# Shaping a nanobody against rubrerythrin

The target is rubrerythrin from Caldanaerobius, possibly a single domain of it. The site spans a helical surface and a neighbouring stretch of loop and strand.

Target sequence: MTEYYDFISKVYYALIDEAKAIKSYNVLLKMAPEEDIEIIKSIIEDEEKHYRYFLSMYMSMTYQAPPMFEIEVHLADEYADALEDALNDELGAAKYYMQILLLAPNMYYKERIHSIIVDEQIHATKLEHVYVKED

Starting nanobody (VHH): QVQLQESGGGSVQAGGSLRLSCVASGSVRSLLITDWYRQAPGKQRELVAGILGDINPSYGDFVKGRFTISRDNAKNTVYLQMDSLKPEDTAVYYCAALATLKDDKLRLYWGHGTQVTVSS

Here is the predicted structure of the unmutated complex.
Amino acid sequence: MTEYYDFISKVYYALIDEAKAIKSYNVLLKMAPEEDIEIIKSIIEDEEKHYRYFLSMYMSMTYQAPPMFEIEVHLADEYADALEDALNDELGAAKYYMQILLLAPNMYYKERIHSIIVDEQIHATKLEHVYVKED
Amino acid sequence: QVQLQESGGGSVQAGGSLRLSCVASGSVRSLLITDWYRQAPGKQRELVAGILGDINPSYGDFVKGRFTISRDNAKNTVYLQMDSLKPEDTAVYYCAALATLKDDKLRLYWGHGTQVTVSS
Repeated sequence: MTEYYDFISKVYYALIDEAKAIKSYNVLLKMAPEEDIEIIKSIIEDEEKHYRYFLSMYMSMTYQAPPMFEIEVHLADEYADALEDALNDELGAAKYYMQILLLAPNMYYKERIHSIIVDEQIHATKLEHVYVKED
Repeated sequence: QVQLQESGGGSVQAGGSLRLSCVASGSVRSLLITDWYRQAPGKQRELVAGILGDINPSYGDFVKGRFTISRDNAKNTVYLQMDSLKPEDTAVYYCAALATLKDDKLRLYWGHGTQVTVSS
């Protein structure tokens, strides 16, 4: 019972975090030089997928739409700083999503969350590569 | 202060077509993600189709090319063209939007749903 509610609230947080990431990367895309656009778009496609996975998990477990949420997104003024922030956010998400994985009620959800964690780590690696070349 | 209004639902015979619309009204600046979900009695709500920005649409596996999602950003409207309808498509169809309001905040909204009934 307690683990069920803990899992659901963490999935809801992850849903919000993914929505925030999607908006953040769309803002970052407007700052990006031509050579970085395709990499950033590929990350956005993954975050959209993750957003829908967490939304589906929430609705499958609760049989309800999630509560409405409200978030603000603010990026650093400089592209390089915004990249570094995005990189750190990806690493933070990977660590947080591990807590969700440990609470997941079945292997299907565990496997799905694990794939998301792998994607977040891949994004951090891609962003590190972009960041180093930006210098 | 944002409302999503679905329309275009109704009853149709198997093999028929319907076009759903979802209009976002209120203080909307832009629609970041717009999705259609459906829920049949006793079943979980599932993704039908979704759009994010200028990225390729996503579809649920059961769609198999029968449905097409499109968006008119100037009208804050998302459409779902449903062709080759099957009795299994009978459900309430919900519009969901991740939207940026004029205060530049991102919010998730749901419509009230529109019934689609496909008879044999």

Residues are numbered sequentially along each chain, not by an antibody scheme. All structures and outcomes here are model predictions, untested by experiment. Each variant is made from, and compared with, the best design so far, called the reference.

## 1. G50L

What happens when leucine replaces G50, a CDR2 residue that only grazes the target's R52?

Computed binding goes down sharply, and the model cannot place the nanobody reliably. There may be too little room here for a side chain. Glycine stays.

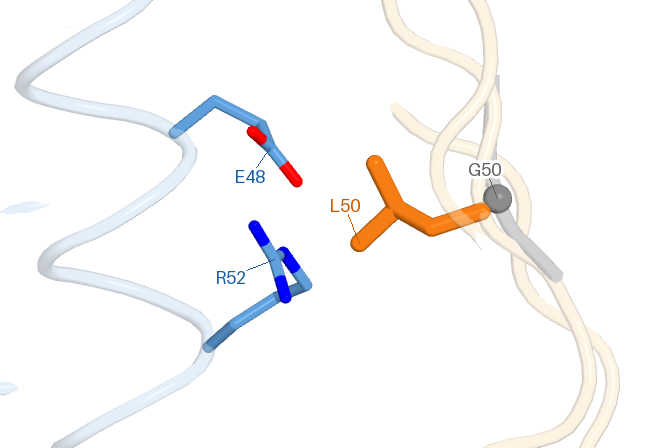
G50L beside target E48 and R52, with the old side chain gray, the new one orange and target residues blue. In every panel, a dashed line is a polar contact in that particular model; the text follows the consensus of the predictions, so the two can differ.

## 2. R107I

In CDR3, R107 lies against the target's E70 and forms a salt bridge with it. How does isoleucine compare?

The mutation is predicted to be helpful and enters the reference. I107 itself hardly meets the target, but binder L106 gains contact with target F69 and V73, and binder L108 gains a backbone hydrogen bond to F69. A closer fit along the target's strand may outweigh the lost charge pairing.

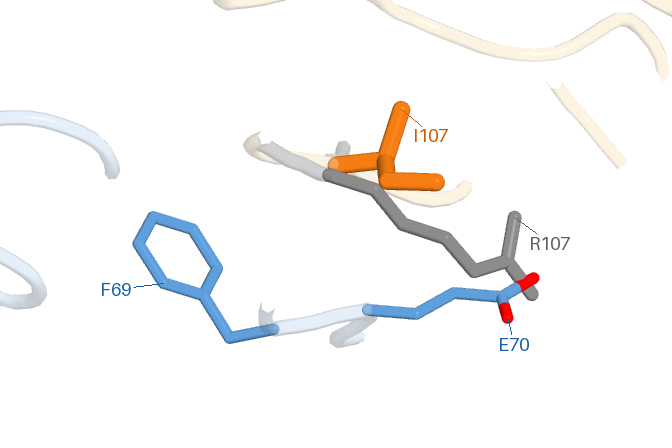
R107I with target F69 and E70.

## 3. N56R

N56 in CDR2 has no lasting contact with the target. What does arginine do here?

Computed binding goes up, so R56 is carried forward. It only brushes the target's E45, which explains little, though a positive charge plausibly suits this acidic patch.

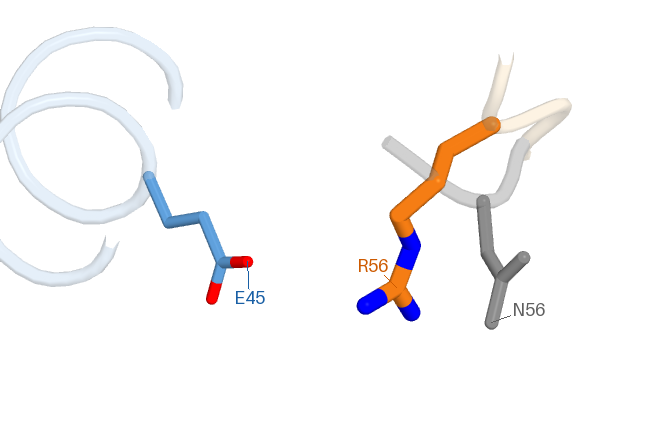
N56R near target E45.

## 4. L106V

L106 in CDR3 touches target A19, K20, K23, F69, I71 and V73, and makes a backbone hydrogen bond with I71. What follows from shortening it to valine?

This is predicted to be very harmful, and leucine stays. Valine keeps the backbone bond but reaches only K23 and I71. Leucine's length seems necessary to fill the space between helix and strand.

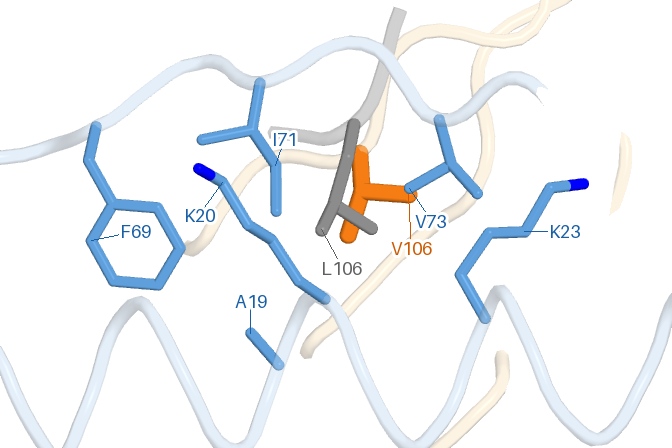
L106V among target A19, K20, K23, F69, I71 and V73.

## 5. I107F

In the current reference, I107 rests against the target's E70. How does phenylalanine fare?

Computed binding goes down steeply, so the reference stands. F107 still touches E70, but binder D104 loses its backbone hydrogen bond to target K23, and binder L106 leaves target K20. The ring may shift the surrounding loop.

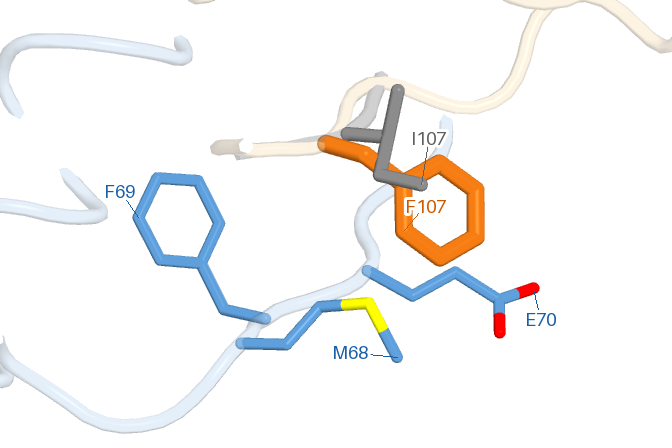
I107F with target M68, F69 and E70.

## 6. I107T

What if the same isoleucine, next to target E70, becomes threonine, which is also branched but polar?

The mutation is predicted to be harmful and is dropped. T107 keeps the E70 contact and adds a hydrogen bond to the backbone of target F69. Other contacts shuffle without clearly explaining the decline, so a new hydrogen bond does not guarantee a gain.

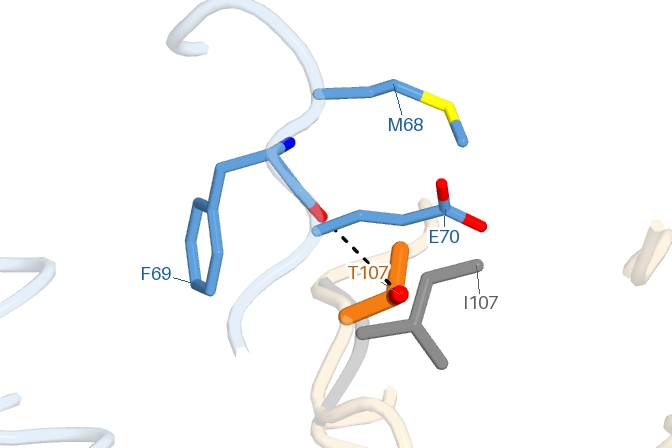
I107T with target M68, F69 and E70.

## 7. L108W

L108 in CDR3 meets the target's F69 through both side-chain contact and a backbone hydrogen bond. What is the effect of tryptophan?

Computed binding goes down by a wide margin, and no dependable arrangement of the complex emerges. The double ring is probably too bulky for this spot. The variant is discarded.

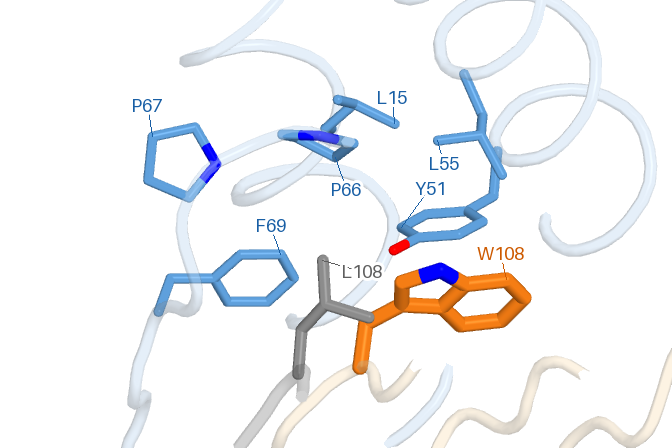
L108W amid target L15, Y51, L55, P66, P67 and F69.

## 8. T100Y

T100 in CDR3 sits against the target's K23. How does tyrosine change things?

It is predicted to be strongly harmful, so threonine remains. Y100 still touches K23, but binder residues L32, L98 and L106 lose contact with target K23, F69 and K20, respectively. The large ring may push its neighbours out of position.

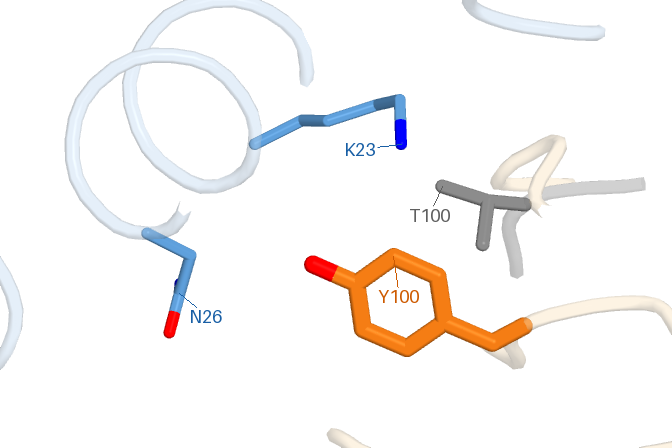
T100Y near target K23 and N26.

## 9. L98M

L98 in CDR3 contacts target A19, Y51 and F69. How does unbranched methionine perform?

Computed binding goes down, and leucine is kept. M98 trades F69 for target I22, while binder L32 and T100 lose contact with target K23. Leucine's branched, less flexible shape may fit this hydrophobic patch better.

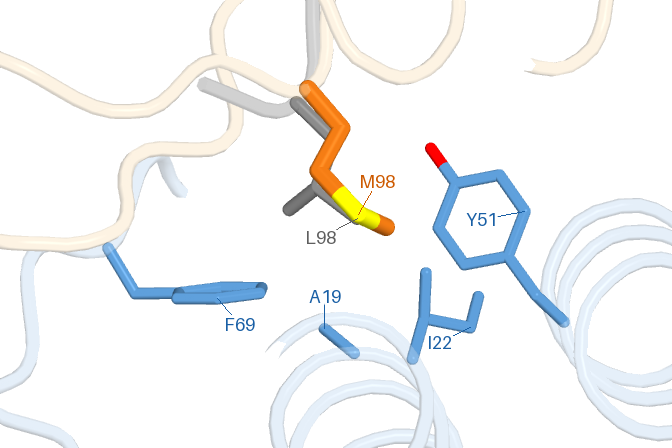
L98M with target A19, I22, Y51 and F69.

## 10. L108F

What happens when L108, still touching and backbone-bonded to target F69, becomes phenylalanine?

This mutation is predicted to be helpful and joins the reference. F108 keeps both interactions and also reaches target Y51, L55, P66 and P67. Framework W110 gains a hydrogen bond to the backbone of P66. A single ring appears to fill a hydrophobic hollow that leucine underfills and tryptophan overcrowds.

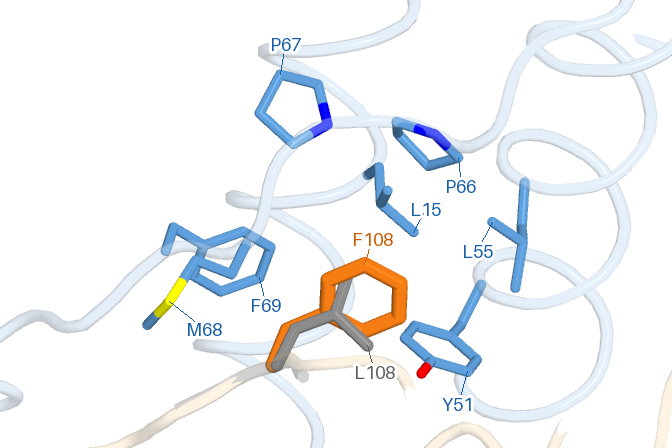
L108F amid target L15, Y51, L55, P66, P67, M68 and F69.

## 11. K105R

K105 in CDR3 lies along target E70, I71 and E72. Does arginine behave differently?

The swap is predicted to be harmless but no improvement, so lysine stays. R105 forms a salt bridge with E70 while losing touch with I71 and E72, and these changes may cancel.

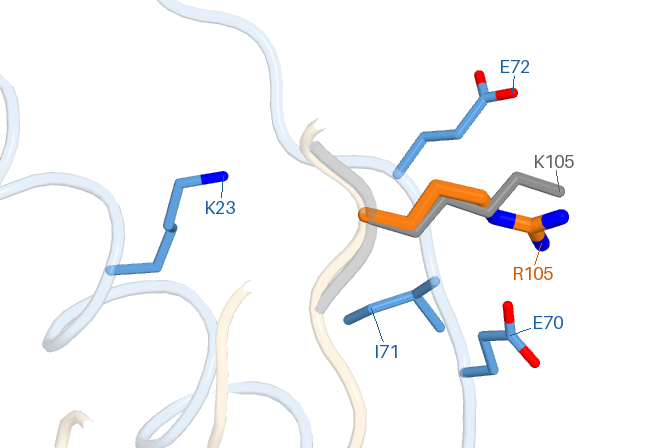
K105R with target K23, E70, I71 and E72.

## 12. L52Y

The binder's L52, in CDR2, leans on the target's E48. What does tyrosine do in its place?

Computed binding is essentially unchanged, and the reference stands. Y52 only skims E48, so the ring seems to be tolerated without finding a useful partner.

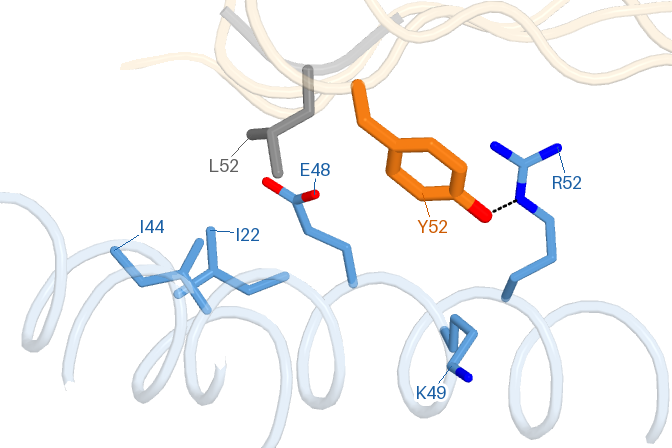
Binder L52Y near target I22, I44, E48, K49 and R52.

## 13. D104G+I107G

In CDR3, D104 makes a salt bridge and a backbone hydrogen bond with target K23, while I107 now touches target M68. What if both become glycine?

Computed binding stays about level, and the pair is not adopted. G104 keeps the backbone bond but loses the salt bridge. G107 makes only faint contact, while binder Y109 gains contact with target M68 and a hydrogen bond to E70. That may compensate, but the two mutations' effects cannot be separated.

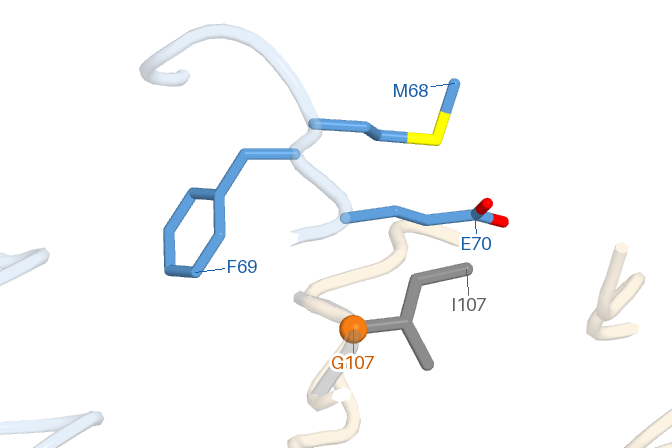
I107G with target M68, F69 and E70.

## 14. L52Y+G53L

Binder L52 touches target E48, and its neighbour G53 has no persistent contact. What comes of placing tyrosine and leucine here together?

Computed binding goes up, and both mutations enter the reference. Y52 now hydrogen-bonds to target N26 and lies against N26, I44 and E48. Binder R56 settles against target E45 and forms a salt bridge with E48.

L53 only grazes N26. Since L52Y alone was neutral, leucine may help by reshaping CDR2 so that its neighbours engage, although G53L was not tried alone.

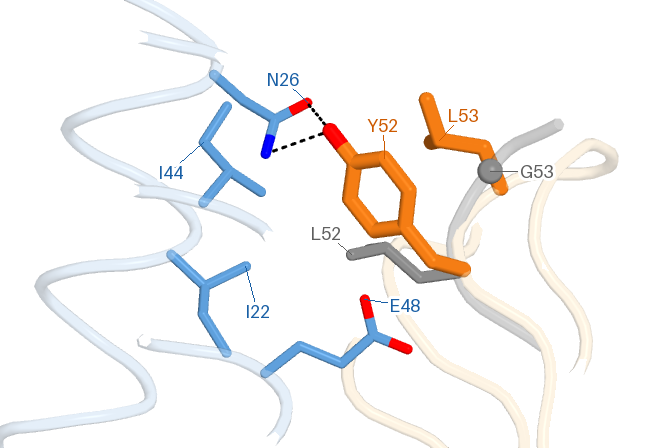
L52Y+G53L with target I22, N26, I44 and E48.

## 15. G50E

Binder G50 sits just within reach of the target's R52. How does an oppositely charged glutamate fare?

It is predicted to be harmful, and glycine remains. E50 forms a salt bridge with R52, but binder D35 loses its own, and binder Y52 switches its hydrogen bond from target N26 to R52. As with leucine, an added side chain seems to disturb a closely fitted region.

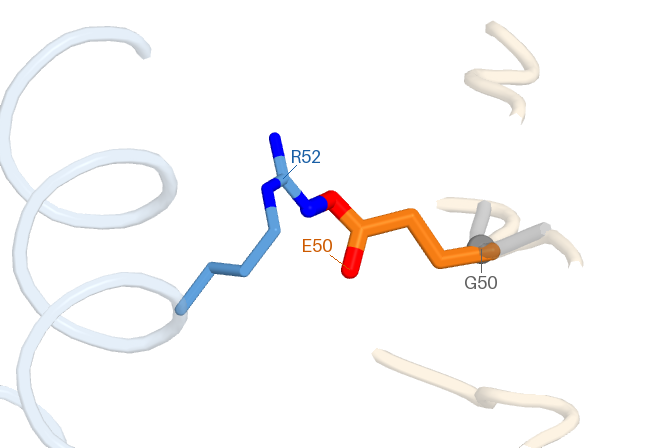
G50E beside target R52.

## The final design and what the target favors

The best design is variant 14, carrying L52Y+G53L+N56R+R107I+L108F. Its computed binding is far better than the starting nanobody's, and its interface is modelled with confidence.

Final sequence: QVQLQESGGGSVQAGGSLRLSCVASGSVRSLLITDWYRQAPGKQRELVAGIYLDIRPSYGDFVKGRFTISRDNAKNTVYLQMDSLKPEDTAVYYCAALATLKDDKLIFYWGHGTQVTVSS

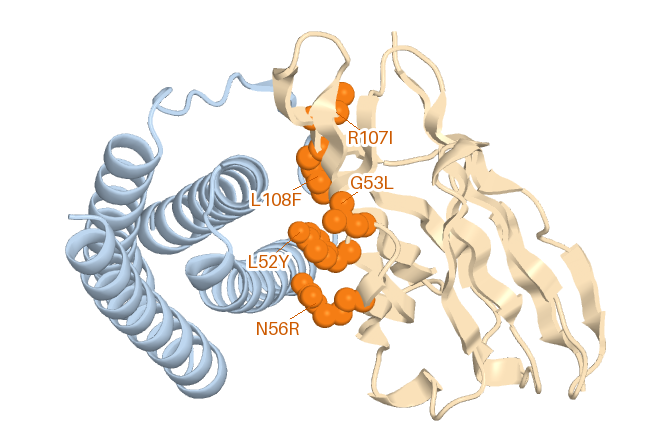
The final complex, with the target pale blue, the binder pale orange and side chains that differ from the start as orange spheres.

The predictions favor well-sized hydrophobic side chains in CDR3: leucine at 98 against target A19, I22 and Y51, leucine at 106 between helix and strand, and phenylalanine at 108. Backbone hydrogen bonds from 106 and 108 hold the target's I71 and F69. At 107, isoleucine does better than arginine, phenylalanine or threonine, though glycine is tolerated alongside D104G.

In CDR2, they favor arginine at 56 near target E45 and E48, and tyrosine at 52 together with leucine at 53. Binder D35 pairs with target R52, and framework Y37, R45 and W110 cover target M59, though these positions were never varied.

The predictions argue against adding a side chain at binder position 50, oversized rings at 100 or 108, methionine at 98 and a shorter residue at 106. An extra salt bridge or hydrogen bond appears worthwhile only when the surrounding fit is preserved.